A protein surface that mixes exposed leucines with lysines and glutamates poses an awkward problem: a binder has to cover the greasy parts without stranding the charges away from water. The target here, a HigA family addiction module antitoxin from an unclassified Caballeronia, offered such a surface to a 94-residue minibinder. All complexes were modeled, so the outcomes are predictions and not measurements.

Target sequence: MQTHPARTPGTALKDLLEKNQLKQSEAAKKLEISEALLSLMIKDKARITTDMAVKIERVIGGSADQLVYPQLVADLAKAREAA

Starting binder: SSEYVDLLNEFFKAVDDGDTELAAEIADRLMNDPEAKEEVINYLADMLLGEEGFDELIESAEAKRDEMRGMGSDEIADLYQYIADKLRERRAQQ

Predicted starting complex, target first:
């Protein structure tokens, strides 16, 4: 049985852009955010908020759930470590 | 989303589009509003993940500061400098 790396919010976003044949610069323009911030989200170095996930769904496509669920898991893990 | 966060994102887009006149107007507006300045830093700091996230955005902001300074766009450069300084401060508090 072959295993796959854990899906992260950044890899989910990268896959969505590739599926829609969008460069990061084109996606940033459509989303009306900085290219730097989009790059950080793809690298899992900035959080994809629920508002941003819905904006990505509306503007680019896909399902906000693909982004929100792994981000929620990551956020909960971080919150548990801080408790 | 807050109006200040929307304004910050408009600033970033203006810079990316090369619309330095609009970007400078927004930068001046943000820099003259202490509440806006605090809120945009909170927004950015709350999104960044780990020391590496802070460091990469700081580095990007400083690169943009230098680029805009070289072009004579001091208002734009000042906002990037402010962002970099405040993100360093927030990183140190973590």
């Amino acid at each position: 049985m072959q295993t796959h790396p854990a899906r992260t919010p950044g890899t989910a976003l990268k896959d969505l852009l590739e599926k829609n044949q969008l460069k990061q610069s084109e996606a940033a323009k459509k989303l009306e955010i900085s290219e730097a911030l989009l790059s950080l989200m793809i690298k899992d170095k900035a959080r994809i908020t629920t508002d941003m996930a819905v904006k990505i769904e509306r503007v680019i496509g896909g399902s906000a759930d693909q982004l929100v669920y792994p981000q929620l898991v990551a956020d909960l893990a971080k919150a548990r470590e801080a408790a | 989303s807050s109006e200040y966060v929307d304004l910050l994102n408009e600033f970033f887009k203006a810079v990316d589009d090369g619309d330095t006149e609009l970007a400078a107007e927004i930068a001046d507006r943000l820099m003259n509003d202490p509440e806006a300045k605090e809120e945009v830093i909170n927004y950015l700091a709350d999104m960044l993940l780990g020391e590496e996230g802070f460091d990469e955005l700081i580095e990007s902001a400083e690169a943009k500061r230098d680029e805009m300074r070289g072009m004579g766009s001091d208002e734009i450069a000042d906002l990037y400098q402010y962002i970099a300084d405040k993100l360093r401060e927030r990183r140190a508090q973590q």

In the binder's first helix, F12 rested on target S34 and K13 on target E32, while D16 hydrogen-bonded to the backbone of target E35 and D17 formed a salt bridge with target K29. Binder M47, in helix 3, lay against target L37 and made a backbone hydrogen bond with target R47. In the following loop, L49 made a similar bond with target K45. From helix 4, E52 touched target K45, E56 and L57 covered target L40, and E56 also paired with target K43 and K45.

## Trial 1: Positions 13 and 57

K13->R + L57->K ranked far worse than the starting design. The variant had no reliable placement on the target. Arginine preserved the charge beside target E32, whereas lysine brought a charge to where leucine had covered target L40. The latter looks more disruptive, though the two were not separated.

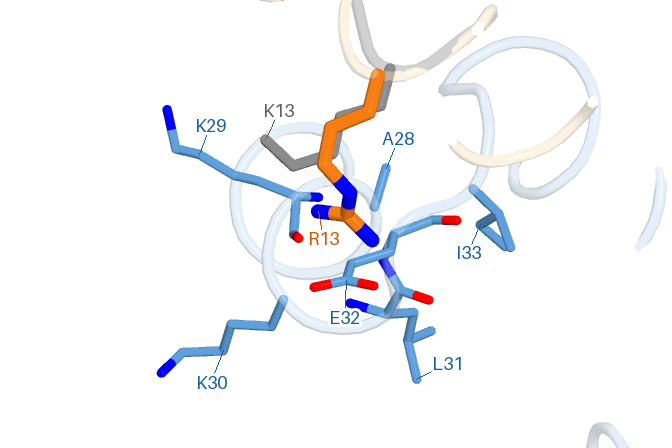
K13->R overlaid on the earlier pose near target K29, E32 and I33, with the old side chain gray, the new one orange and target residues blue. These views use one predicted model apiece and draw its polar contacts as dashes; the discussion ignores those that don't recur across predictions.

## Trial 2: Positions 57 and 60

Predicted affinity decreased with L57->I + S60->L. Isoleucine still met target L40, and leucine at 60 only grazed target A36, as serine had. Elsewhere, binder D17 lost its salt bridge to target K29, so the added hydrophobic bulk apparently bought nothing.

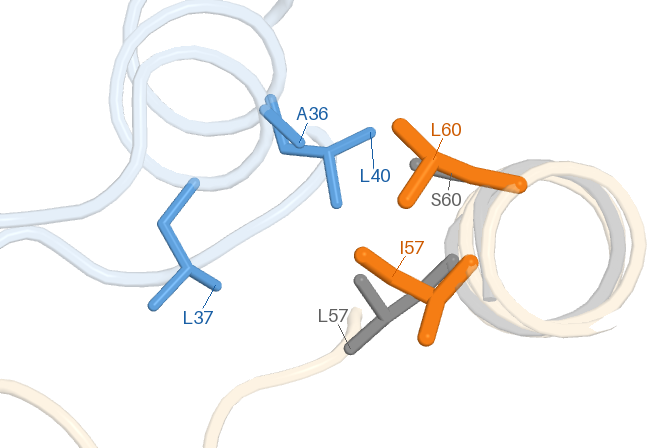
L57->I + S60->L beside target A36, L37 and L40.

## Trial 3: Positions 12 and 56

F12->V + E56->M outperformed the starting design in silico and became the running best. Valine touched target I33 as well as S34. Methionine gave up glutamate's salt bridges and lay against target L40 and K43, while binder D16 and D17 lost their polar links. A flexible nonpolar chain may suit a leucine flanked by lysine stems, although either substitution could have driven the gain.

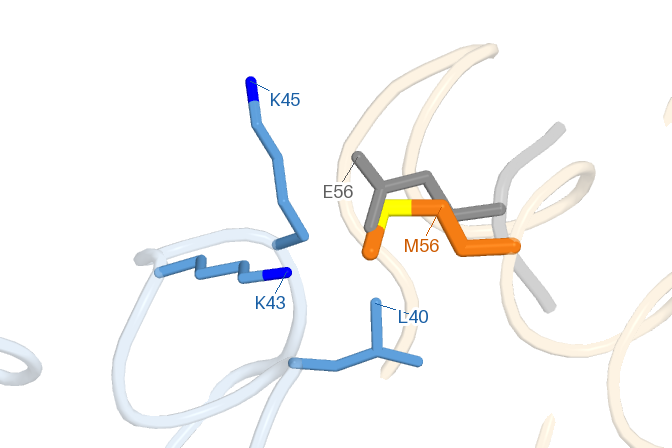
E56->M among target L40, K43 and K45.

## Trial 4: Positions 1 and 48

S1->Y + L48->M ranked worse than the new running best. Serine had brushed target D51, and tyrosine found no lasting partner. Methionine turned a glancing contact with target L40 into real packing, so the contacts do not readily explain the decline.

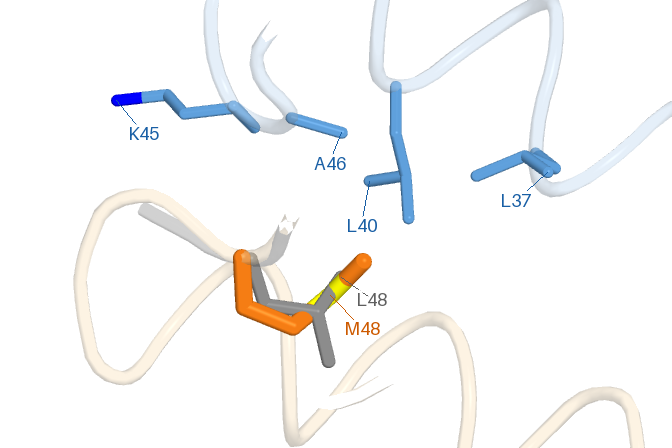
L48->M near target L37, L40, K45 and A46.

## Trial 5: Positions 49 and 57

With L49->Y + L57->M, predicted affinity was much lower. Yet tyrosine kept the backbone bond to target K45, reached target D44 and hydrogen-bonded to target Q71 and D75, while methionine touched target L37 as well as L40. Strain or the cost of burying polar groups might be responsible, but the contacts alone give no answer.

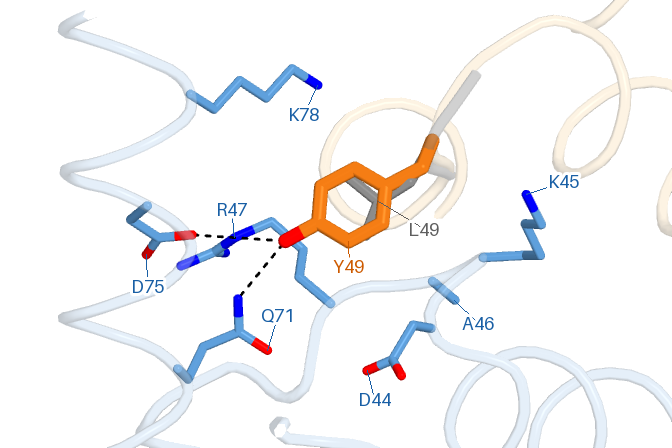
L49->Y with target D44 through R47, Q71, D75 and K78.

## Trial 6: Positions 13 and 16

K13->D + D16->W was expected to hurt binding severely, and no dependable complex emerged. Aspartate would put a negative charge beside target E32, where lysine had been complementary. Tryptophan would add a large ring where binder D16 had only skimmed target I33. Repulsion and crowding are both plausible.

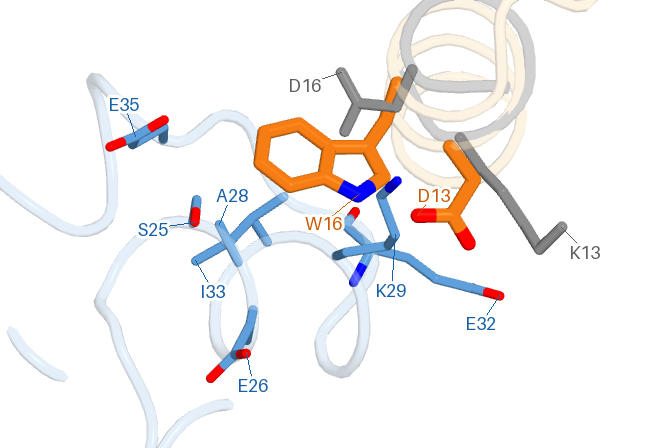
K13->D + D16->W overlaid on the earlier pose near target K29, E32, I33 and E35.

## Trial 7: Positions 49 and 56

L49->D + M56->F left predicted affinity essentially unchanged and was not carried forward. Aspartate retained the backbone bond to target K45, trading packing on target A46 and R47 for a salt bridge with target K78. Phenylalanine stayed on target L40 and exchanged target K43 for A36. Both trades may have been neutral, or one may have offset the other.

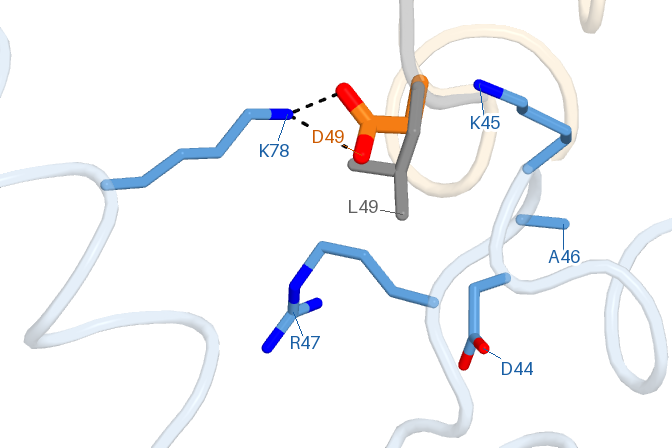
L49->D beside target K45, A46, R47 and K78.

## Trial 8: Positions 48 and 49

The loop variant L48->V + L49->I underperformed in silico. Position 48 remained at the fringe of the interface, and isoleucine preserved the backbone bond to target K45 but lost touch with target K78. Both new side chains branch close to the backbone, which may fit this loop less comfortably than leucine.

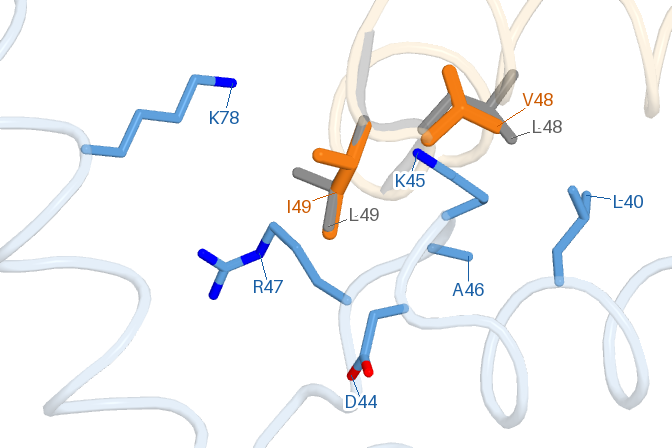
L48->V + L49->I near target L40, K45, A46, R47 and K78.

## Trial 9: Positions 13 and 52

Predicted affinity fell sharply for K13->L + E52->R, which could not be placed with confidence. In the running best, binder K13 lay against target E32, and binder E52 formed a salt bridge with target K45. Removing the first charge and reversing the second probably spoiled the electrostatic match.

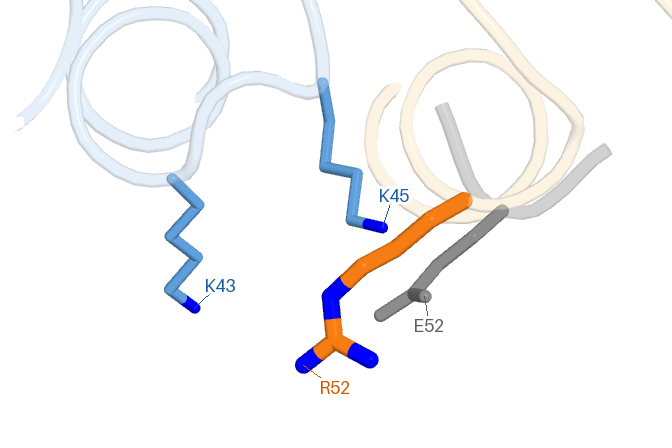
E52->R overlaid on the earlier pose beside target K43 and K45.

## Trial 10: Positions 12 and 48

V12->Q + L48->F ranked far worse, leaving the binding geometry uncertain. Glutamine brought a polar amide to where valine had rested on target I33 and S34. Phenylalanine may have been too bulky for a loop position that had only brushed the target.

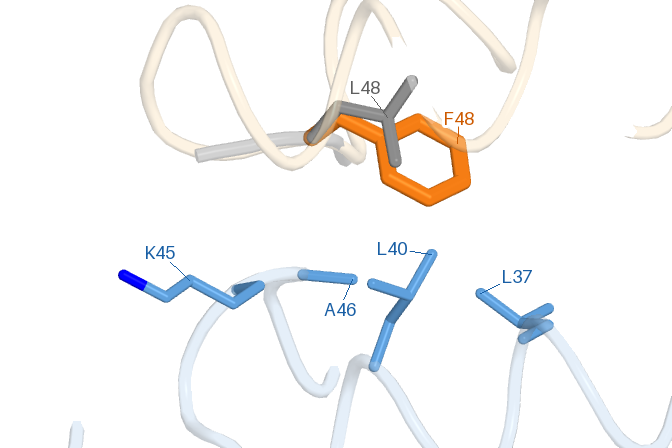
L48->F with target L37, L40, K45 and A46.

## Trial 11: Positions 12 and 43

V12->K + Y43->D underperformed badly in silico and gave no trustworthy pose. Lysine would place a charge against target I33, not far from target K55. Binder Y43 had hardly touched target M52, so any harm from losing its ring might have arisen within the binder's own fold.

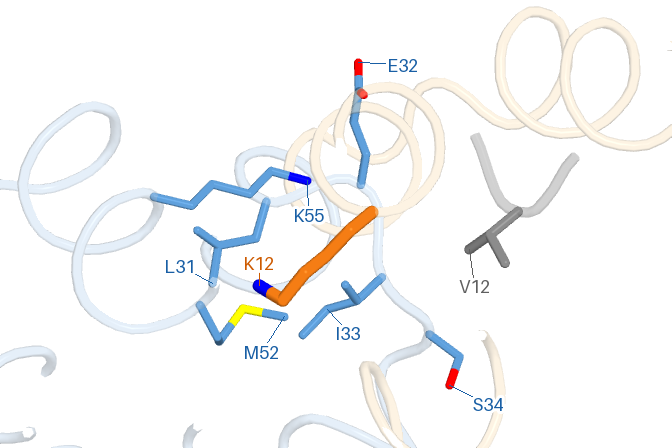
V12->K overlaid on the earlier pose near target I33, S34, M52 and K55.

## Trial 12: Positions 47 and 60

A large decrease in predicted affinity followed M47->W + S60->M, and the model found no convincing arrangement. Binder M47 had combined packing on target L37 with a backbone bond to target R47, and a rigid indole may not allow both. Position 60 had only marginal contact with target A36, but it cannot be ruled out.

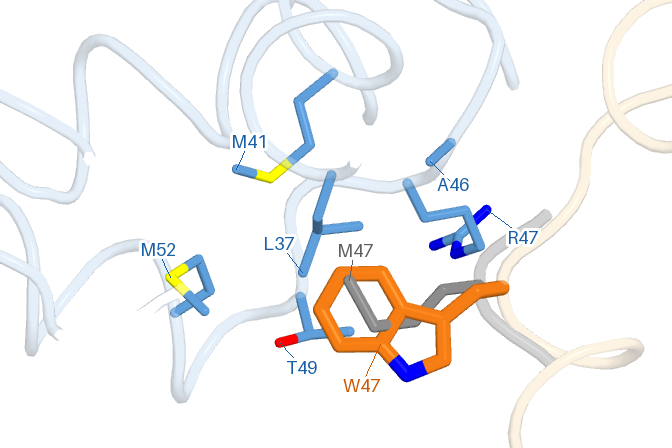
M47->W among target L37, M41, R47, T49 and M52.

## Trial 13: Positions 12 and 16

V12->F + D16->N ranked better and became the running best. The restored phenylalanine covered target I33 and S34, as valine had. Where aspartate had scarcely reached target I33, asparagine hydrogen-bonded to its backbone and leaned on target K29. Unlike a carboxylate, an amide can donate a hydrogen bond, which may have contributed. Meanwhile, binder M56 gained contact with target K45, and binder L57 eased away from target L40.

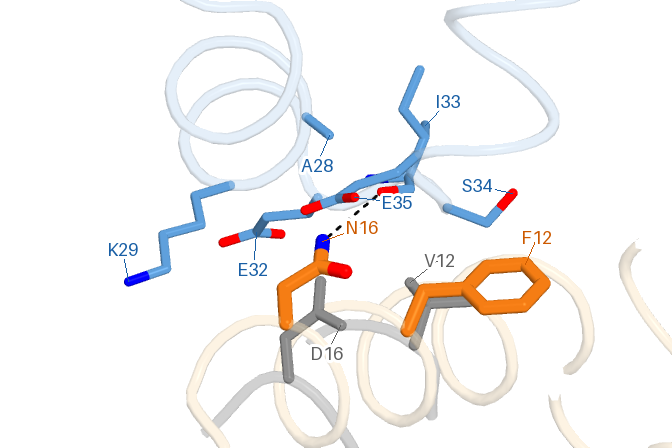
V12->F + D16->N beside target K29, E32, I33 and S34.

## Trial 14: Positions 49 and 57

Against this running best, L49->F + L57->S had far lower predicted affinity, with no well-defined complex. A rigid ring may have disturbed the fit of binder L49 along target K45, A46 and R47. Serine removed nonpolar bulk near target A36 and L40, and could also have weakened the binder's helix.

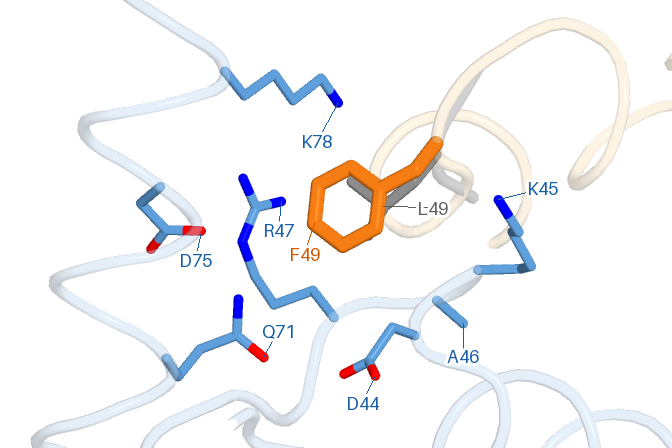
L49->F near target K45, A46, R47 and K78.

## Trial 15: Positions 13 and 46

K13->Q + D46->Q ranked much worse. Glutamine at 13 stayed against target E32 and added a hydrogen bond to it, while position 46 still only skimmed target R47. The contacts do not account for so large a drop, though each substitution removed a charge opposite to that of its target neighbor.

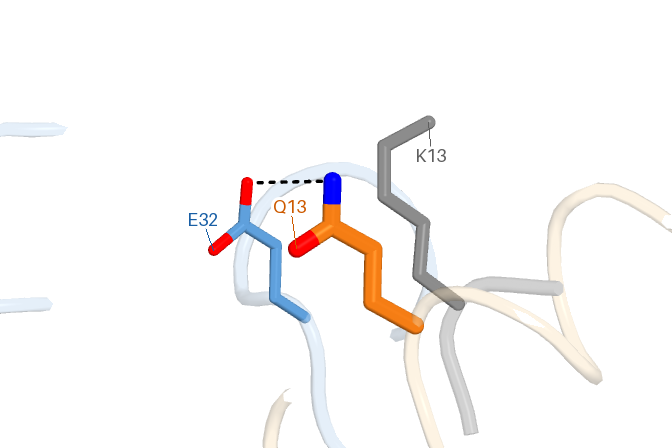
K13->Q next to target E32.

## Trial 16: Positions 56 and 57

M56->K + L57->R was expected to hurt greatly, and its placement was unreliable. Methionine had lain across target L40, K43 and K45, with binder L57 close to target A36 and L40. Positive charges here would probably cover the nonpolar patch poorly and repel the target's lysines.

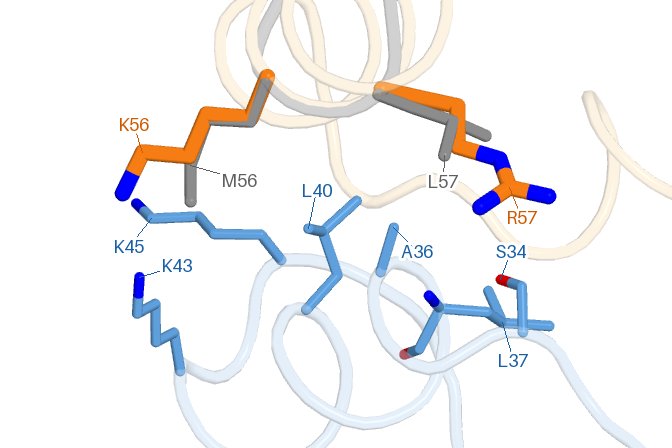
M56->K + L57->R overlaid on the earlier pose near target A36, L40, K43 and K45.

## Trial 17: Positions 16 and 48

For N16->E + L48->N, predicted affinity decreased steeply and no credible pose remained. Glutamate removed the amide that had bonded to the backbone of target I33. Asparagine replaced a leucine that made little target contact but may have supported the binder's loop.

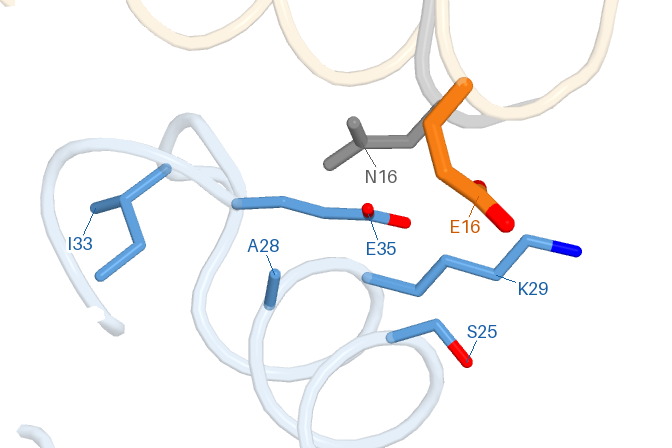
N16->E overlaid on the earlier pose beside target K29, I33 and E35.

## Trial 18: Positions 13 and 49

K13->Y + L49->V underperformed in silico by a wide margin. Tyrosine still touched target E32 but offered no positive charge. Valine held the backbone bond to target K45 while losing the packing against target R47. Either loss could have mattered.

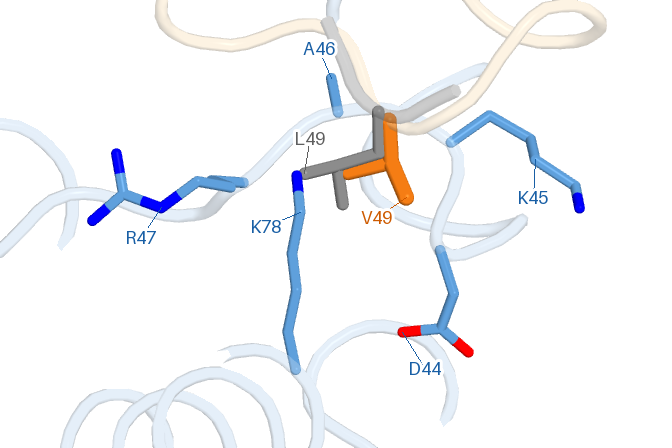
L49->V with target K45, A46 and R47.

## Trial 19: Positions 46 and 57

Predicted affinity increased with D46->P + L57->F, making this the running best. Leucine had only grazed target A36 and L40, whereas phenylalanine settled onto both and onto target L37, suggesting that the ring filled out this hydrophobic patch. Proline gave up a faint contact with target R47 but may have helped by restricting the binder's backbone, so the credit cannot be divided.

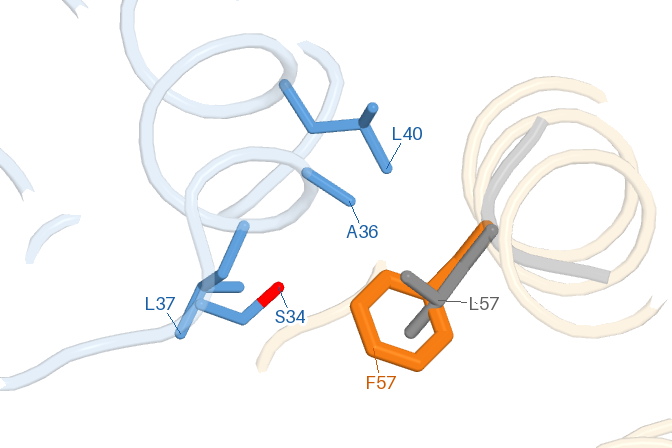
L57->F beside target S34, A36, L37 and L40.

## What this target wants

The best design overall came from trial 19 and ranked far better than the start, with a confidently predicted interface. It carried D16->N + D46->P + E56->M + L57->F, position 12 having returned to phenylalanine.

Final binder: SSEYVDLLNEFFKAVNDGDTELAAEIADRLMNDPEAKEEVINYLAPMLLGEEGFDMFIESAEAKRDEMRGMGSDEIADLYQYIADKLRERRAQQ

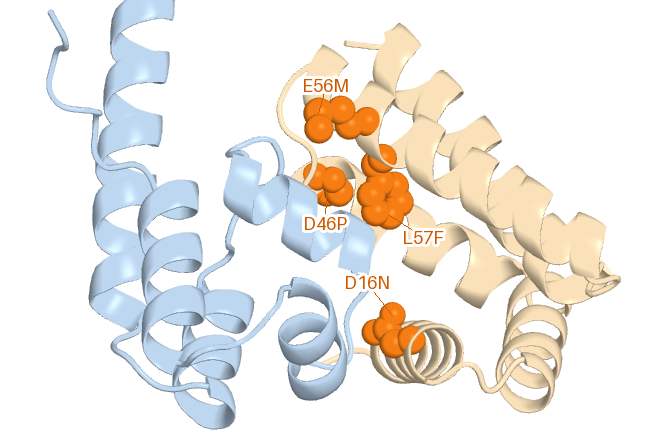
The whole final complex, with the target pale blue, the binder pale orange and side chains that differ from the start as orange spheres.

Because substitutions came in pairs, the preferences of single positions are inferences. The predictions favor nonpolar cover for target A36, L37 and L40, supplied by binder M47, M56 and F57. Shape seems to matter too, since variants with isoleucine or methionine at 57, or tryptophan at 47, lost ground. Binder M47 and L49 also make backbone bonds to target R47 and K45. Leucine remains the favored choice at both 48 and 49, although aspartate at 49 was tolerated alongside phenylalanine at 56.

Around that center, the predictions favor a hydrophobic residue at binder position 12 against target I33 and S34, and asparagine at 16 for the backbone of target I33. They also favor matched charges, with binder E52 at target K45 and binder K13 at target E32. Every variant that replaced K13 ranked far worse, even the one with arginine. They argue against positive charges at binder positions 52, 56 and 57, polar residues at 12 and 57, and aromatic rings at 47 through 49.